Recognition of a DinB family protein by a three-helix minibinder

A phenylalanine projects from a helix of the target, a DinB family protein from Bacillaceae, and offers a binder a broad aromatic face. Around it lie basic side chains, short strands and the isoleucine that ends the chain. An 89-residue minibinder was varied against this site. The structures and binding effects described here, however plausible, were computed and not measured.

Target sequence: MQAKSNSSIFTTSLLQALCHKTELAEYFLRKHKINPEDEWISTASMVDCLFHVEEKVGSSTLKRIGANIAHAAPAPAPIKGSFYEFLEVDLNDIYKMNHQQLNAGFSVLPVKGNYLVDLNNNPYPITFNRGLIAGFSFKHQALHNIFEVDKDRIMVERVI

Starting binder sequence: SKRRKELLKLLKKEVERFFAFKETYSRRNGSGSPDVELEFLDAYVEMLDIISKILKELRELDEDDDDDDDELDELLEFLEEIVERYRRR

Predicted structure:
């Protein structure tokens, strides 16, 4: 069995990040054989699509796709508590709700009052994941510095 | 250093912008269209990118700077005041 990703938010989030350029969004979806009517798509197809978008359009757009998905994603429960409590507890639950046959997610480690997000077992581009974390940070209405430490790790620091 | 002081002033402006943004967003109380929500999200992500660049450059400068900096103390006092004001809401 192959890993599947929830697609119900992805295609809308892609179109929004491309400033509603429908032909461009359809090009990427068609190139990677993603049917916008499907609820679940191949994780490999989604990952390949995202890398292709980053290559052709840029990393900014990938961050926006991630943030749009995070903003639109239904939470498993009302978001309560601090963003750090969210990262420690809820982030992988949301990841599991939106994937099938995928045993990987996020590993979150506290580091001197901040949080290191380890992506070693996460197949998505790091800029997409940085955008996803920013979108969840927006839902918590607290200002965080979110940056890539290296190709596999993102640091989340509270600014205020 | 002159550059460090410039970056601290830019950071202060972005933090002020964040709280102005937060006030504006809260006043809407969810009453806008989905497109308006996405505009707030886009502004937020852009703000994070600016802050990240400022903080990265400040870290690079701090390798070589041991000076007591009144600008940093002023920023910390400003941040503490804003956090306290926010906590009371």
């Amino acid at each position: 069995m192959q890993a599947k990703s929830n697609s119900s938010i992805f295609t809308t989030s892609l179109l929004q990040a491309l400033c509603h350029k429908t032909e461009l969004a359809e090009y990427f979806l068609r190139k990677h054989k993603i049917n916008p009517e499907d609820e679940w798509i191949s994780t490999a197809s989604m990952v390949d699509c995202l890398f292709h978008v980053e290559e052709k359009v840029g990393s900014s757009t990938l961050k926006r796709i991630g943030a749009n998905i995070a903003h639109a994603a239904p939470a498993p429960a009302p978001i309560k508590g601090s963003f750090y409590e969210f990262l420690e507890v809820d982030l992988n639950d949301i990841y599991k709700m939106n994937h099938q046959q995928l045993n990987a997610g996020f590993s979150v480690l506290p580091v001197k009052g901040n949080y290191l997000v380890d992506l070693n077992n996460n197949p998505y581009p790091i800029t997409f994941n940085r955008g996803l974390i920013a979108g969840f940070s927006f839902k918590h209405q607290a200002l965080h510095n979110i940056f890539e430490v290296d190709k596999d790790r993102i640091m989340v620091e509270r600014v205020i | 250093s002159k550059r460090r002081k410039e970056l601290l002033k830019l950071l202060k402006k972005e933090v002020e912008r964040f709280f102005a943004f937060k006030e504006t967003y809260s006043r809407r109380n969810g009453s806008g269209s989905p497109d308006v929500e996405l505009e707030f999200l886009d502004a937020y992500v852009e703000m994070l990118d600016i802050i990240s660049k400022i903080l990265k450059e400040l870290r690079e400068l701090d390798e070589d700077d041991d000076d007591d900096d009144d600008e940093l103390d002023e920023l910390l006092e400003f941040l503490e005041e804003i956090v306290e004001r926010y906590r009371r809401r």

In the starting model, binder F21, Y25, F40, L41 and Y44 surrounded that phenylalanine, target F138. The binder's second helix ran from target H71 to F147, while its first and third helices enclosed target I160. All changes were made in the binder, and each mutant was compared with the reference, the best design up to that point.

Due to F19Y/S26G/R59W, the predicted interaction was severely undermined. No reliable pose emerged. In the first helix, F19 had rested on target I160 and S26 had grazed Q141; in the second, R59 had lain against target F147 and paired with E157. Tryptophan cannot form that salt bridge, and glycine tends to loosen helices, but their shares in the loss could not be separated.

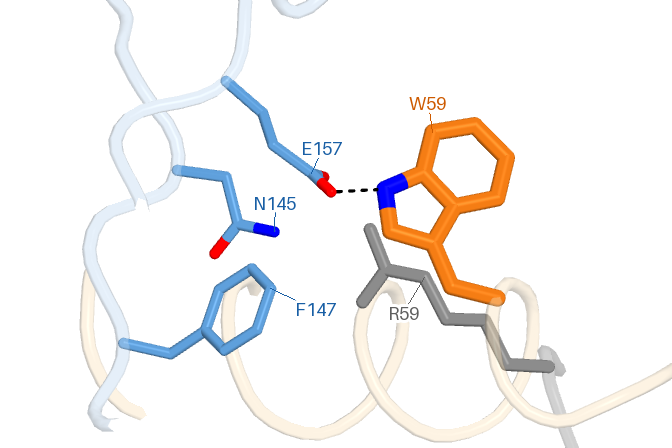
R59W beside target N145, F147 and E157, with the old side chain gray, the new one orange and target residues blue. Dashes in these pictures mark polar contacts in a single prediction; a bond that most other predictions lack is treated as absent in the text.

For F19Y/D49N/S52E, the comparison with the reference gave a much poorer prediction. The binder again lacked a dependable placement. In the second helix, D49 had formed salt bridges with target K63 and R130, and S52 a hydrogen bond with N145. Removing the first residue's charge and lengthening the second may have spoiled this polar match, although F19Y was also present.

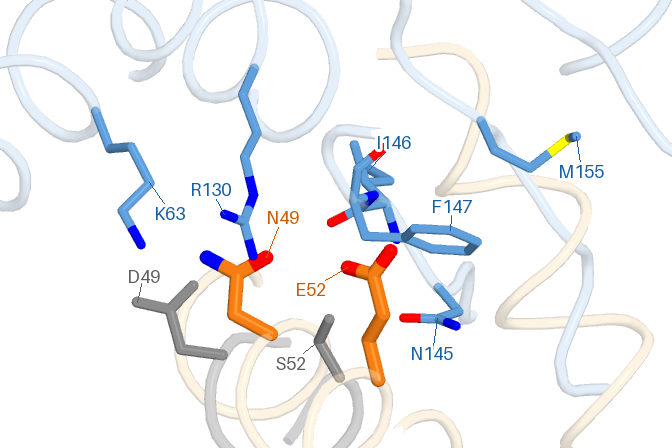
S52E and D49N, laid onto the earlier pose, near target K63, R130 and N145.

Consider F19W/E37K/F40M, which greatly worsened predicted binding. E37 had hydrogen-bonded to target H71, F40 had leaned on F138, and F19 had met I160. None of the replacements kept a steady contact, so a new salt bridge from binder E46 to target R64 was apparently poor compensation.

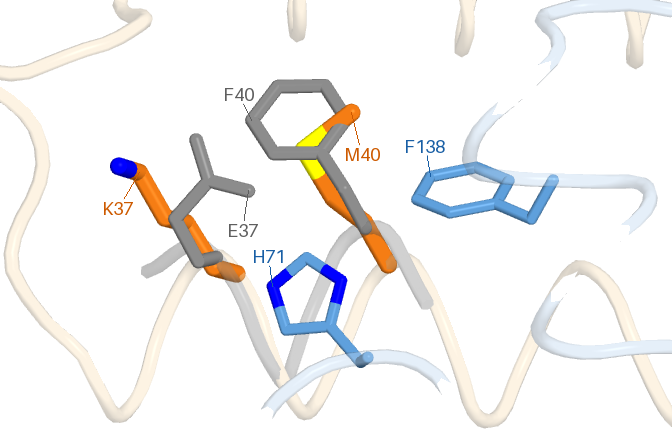
E37K and F40M with target H71 and F138.

Relative to the reference, Y44F/L72R/L76V strengthened the predicted association. Y44, in the middle of the second helix, had hydrogen-bonded to target S137 and the backbone of A142. Phenylalanine gave up those bonds but stayed against S137 and F138. Burying a hydroxyl costs its interactions with water, which the bonds may not have repaid. The third-helix positions 72 and 76 made no steady target contact before or after, but could have acted through the fold. This mutant became the reference.

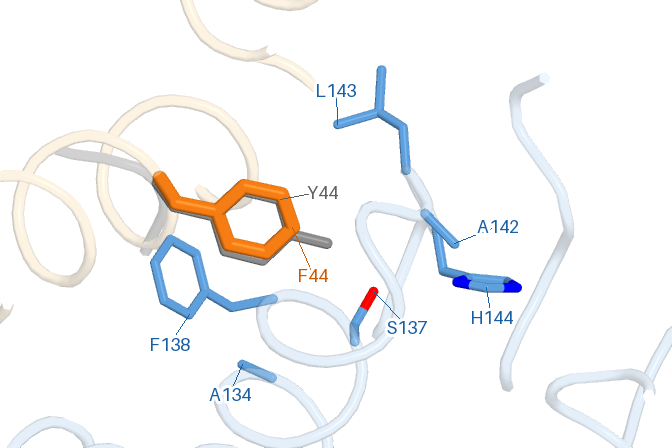
Y44F among target S137, F138 and A142.

Due to F40Y/F44Y/S52D, the modelled interaction was greatly weakened. Y40 still lay on target F138, Y44 recovered its hydrogen bonds, and D52 exchanged the serine's bond to target N145 for a salt bridge with R130. The contacts looked favorable and did not explain the loss, though the cost of stripping water from the added polar groups may have contributed.

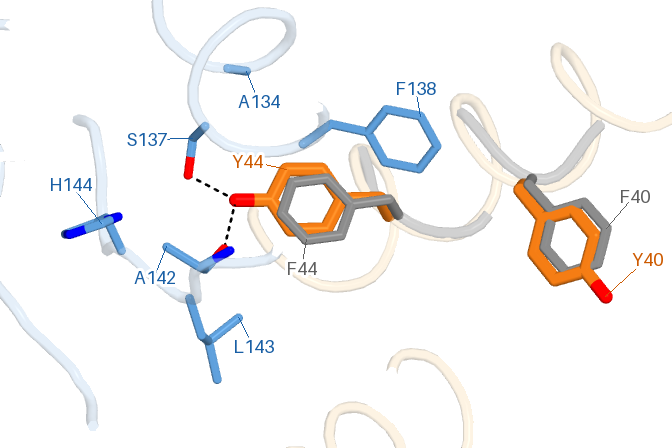
F44Y and F40Y with target S137, F138 and A142.

The computed result for E37H/D42Q/V45L fell far below the reference. No trustworthy pose was found. These second-helix changes replaced the glutamate bonded to target H71, neutralized the aspartate paired with R64, and enlarged a valine that had brushed K63, A67 and A134. Losing two acids beside a basic surface was a plausible cause.

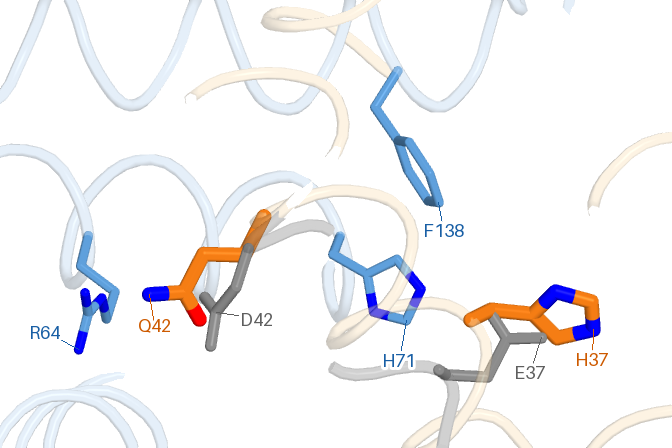
E37H and D42Q, laid onto the earlier pose, near target R64, H71 and F138.

Consider L79Q/I82A/V83T, which improved predicted binding. In the third helix, L79 had only skimmed target V159, whereas glutamine hydrogen-bonded to its backbone. A82 touched target I160, which I82 had not done steadily, and T83 preserved the valine's contact there. Binder Y86 also gained contact with I160 and a hydrogen bond to the target's Q141 backbone. Smaller and more polar side chains may together have let the helix settle against the target's terminus. All three changes passed into the new reference.

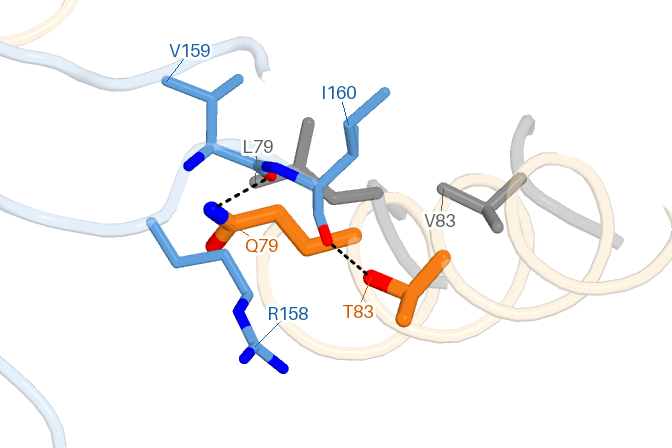
V83T and L79Q beside target R158, V159 and I160, with the old binder laid onto the new pose.

Relative to this reference, E37K/F44Y/S52F sharply weakened the predicted association. K37 touched target H71 without the glutamate's hydrogen bond, and F52 traded the bond to N145 for contact with F147. Binder Y25 also left target Q141. Y44 regained its hydrogen bonds, but these evidently did not rescue the combination.

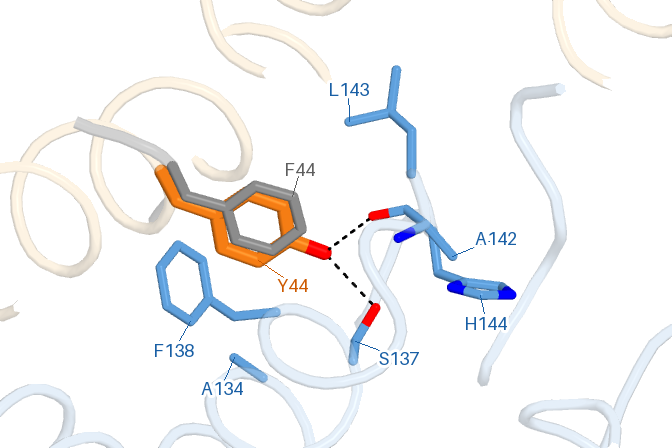
F44Y with target S137, F138 and A142.

Due to E37F/L38Y/L41F, the predicted interaction suffered badly. F37 spread over target A67, H71 and F138 but lost the hydrogen bond; Y38 added one to Q16; and F41 exchanged H71 for A134. Farther along the helix, binder F44 lost target S137 and L48 lost A134. The three rings may have won local contacts by displacing the rest of the helix.

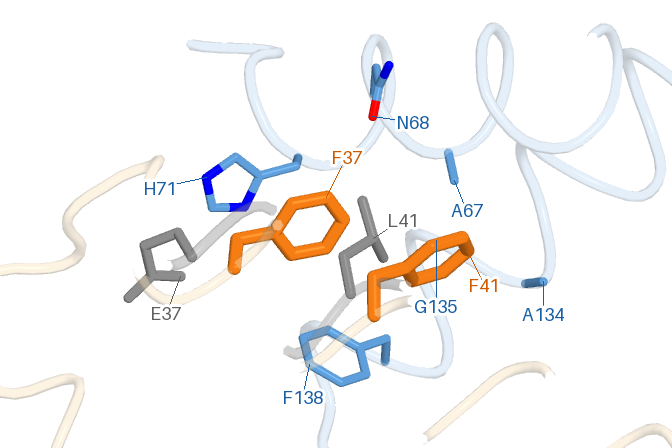
L41F and E37F among target A67, H71, A134 and F138.

For F21L/D42N/Q79F, the prediction was poorer than for the reference. L21 no longer held target F138, and N42 gave up the salt bridge with R64. F79 lay on target V159 but could not bond to its backbone, and binder A82, T83 and Y86 all came away from I160. This suggested, without proving, that the glutamine helped position the third helix.

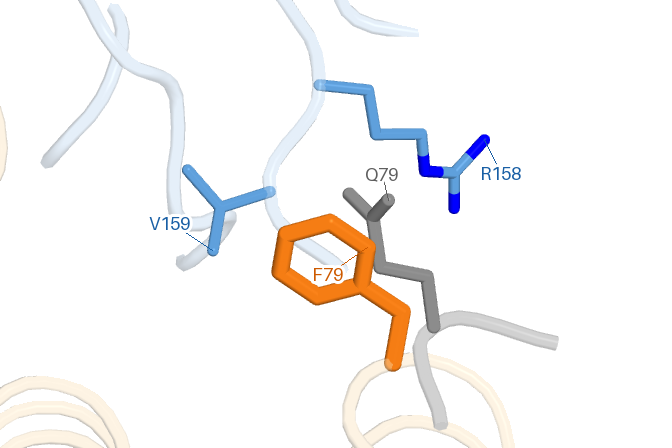
Q79F beside target R158 and V159.

Consider V15A/L41M/Y86Q, which made predicted binding much worse. A15 scarcely reached target I160, which the valine had covered. M41 kept the leucine's partners and added target N68, while Q86 remained on I160 but lost the bond to the Q141 backbone. Binder Q79 and T83 lost their contacts too, pointing to a loosened enclosure around the target's terminus.

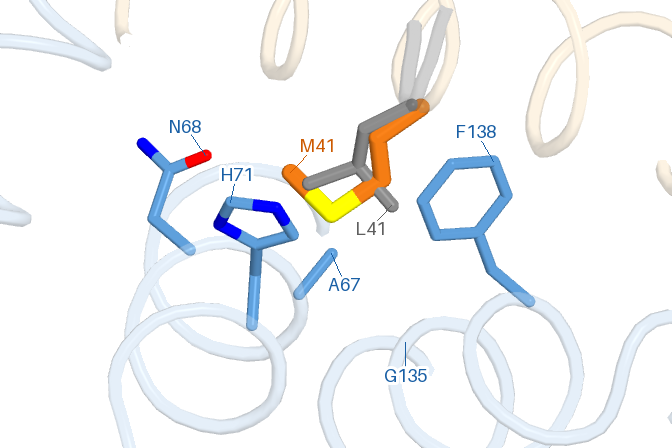
L41M among target A67, N68, H71 and F138.

Relative to the reference, F18L/F44W/L55S greatly weakened the modelled association. In the first helix, F18 had spanned target Q141, L143 and I160, but leucine reached only L143. W44 hydrogen-bonded to target S137 and extended to Q141 and A142, and S55 added a bond to N145. Meanwhile binder F19, F21 and L48 lost their original partners, as might happen if the larger ring shifted the binder.

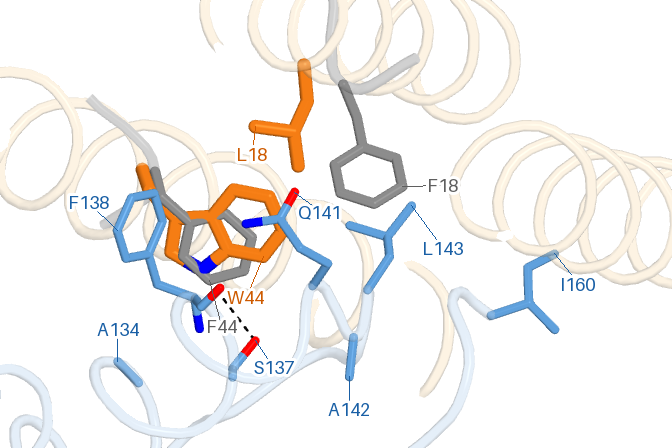
F44W and F18L with target S137, F138, Q141, L143 and I160.

Due to E37Y/L41K/V45Y, the predicted interaction was undermined. Y37 lay on target H71 and F138, with its hydrogen bond moved to N68, and Y45 shifted from K63 to R64, A67 and A134. K41 largely vacated the leucine's seat between target A67, H71 and F138, a patch that probably suited a charged side chain poorly. Binder F40, D42 and L48 also lost contacts.

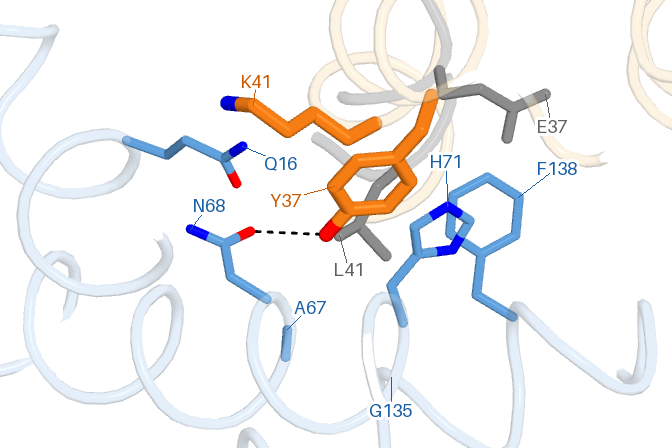
E37Y and L41K near target A67, N68, H71 and F138.

The computed comparison placed F21R/L41A/Y86F far behind the reference. The complex had no convincing pose. F21 and L41 had both covered target F138, and Y86 had bonded to the Q141 backbone. The changes put a charge beside the target's ring, cut away nonpolar surface and removed the bonding hydroxyl, any of which could have mattered.

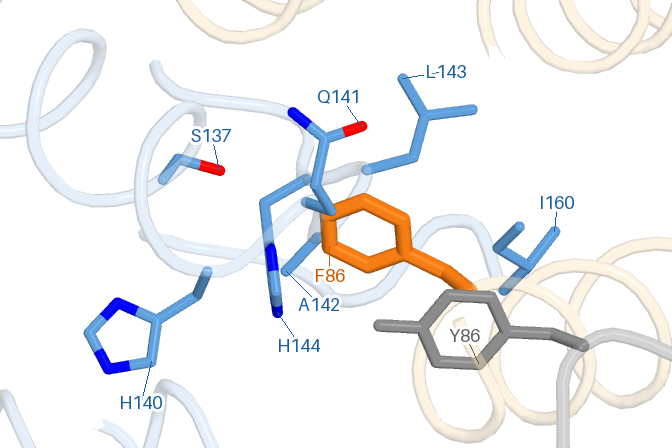
Y86F, laid onto the earlier pose, near target Q141 and I160.

Consider E37L/F44Y/I51V, which worsened predicted binding. L37 made no lasting contact with target H71, and the shorter V51 lost L143. Y44 bonded to target S137 but not to the A142 backbone, and binder F40 left F138. Every return to tyrosine at position 44 had thus accompanied a loss, although always alongside other changes.

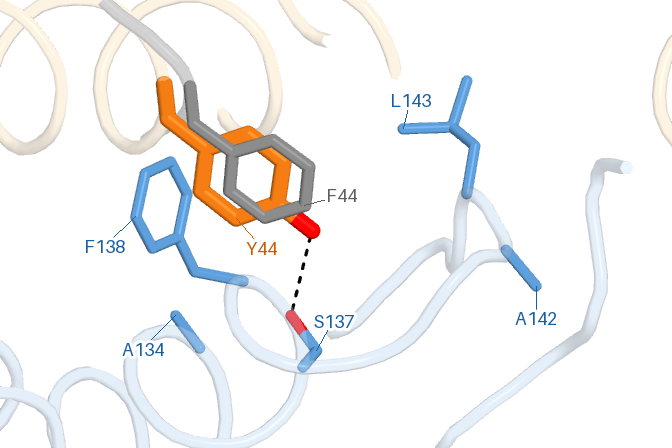
F44Y beside target S137, F138 and A142.

Relative to the reference, F18L/F40Q/L48A severely weakened the predicted association. The binder could not be placed with confidence. F18 had bridged target Q141, L143 and I160, F40 had covered F138, and L48 had sat on A134. Thinning the nonpolar face in all these places probably left too little to seat the helices.

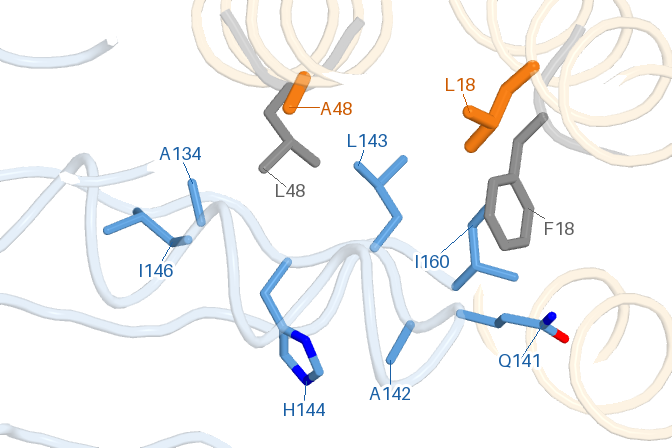
F18L and L48A with target A134, Q141, L143 and I160.

The best design overall carried Y44F/L72R/L76V and L79Q/I82A/V83T. Its predicted binding was far better than that of the starting binder, and its interface was modelled with confidence.

Final binder sequence: SKRRKELLKLLKKEVERFFAFKETYSRRNGSGSPDVELEFLDAFVEMLDIISKILKELRELDEDDDDDDDERDELVEFQEEATERYRRR

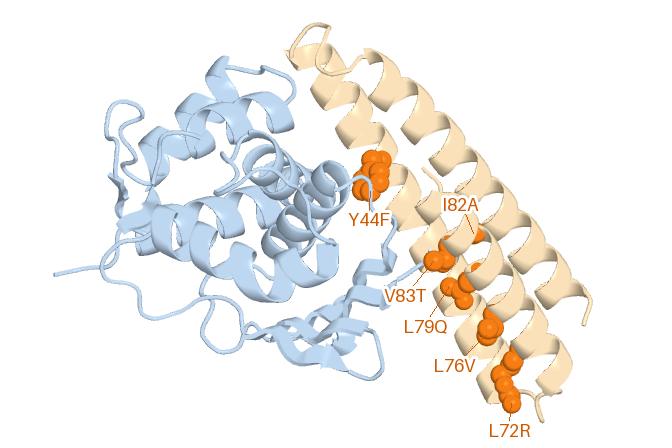
The final complex, with the target pale blue, the binder pale orange and side chains that differ from the start shown as orange spheres.

Because changes came in groups, the preferences at single positions remained inferences. The predictions favored a nonpolar cover for target F138, made of binder F21, Y25, F40, L41 and F44, with phenylalanine preferred at 44. Binder L48 and I51 extended that surface to target A134 and L143. Around target I160 they favored binder V15, F18 and F19 on one side and the small A82 and T83 on the other, with Q79 and Y86 bonding to the target's backbone.

Along the second helix, the predictions favored acids at binder positions 37, 42 and 49, facing target H71, R64 and K63, and a small serine at 52 facing N145. They disfavored combinations that removed those acids, crowded positions 37 to 45 with new rings, or shrank or charged the nonpolar face. Extra hydrogen bonds were no guarantee of a better prediction, particularly where neighboring residues lost their hold.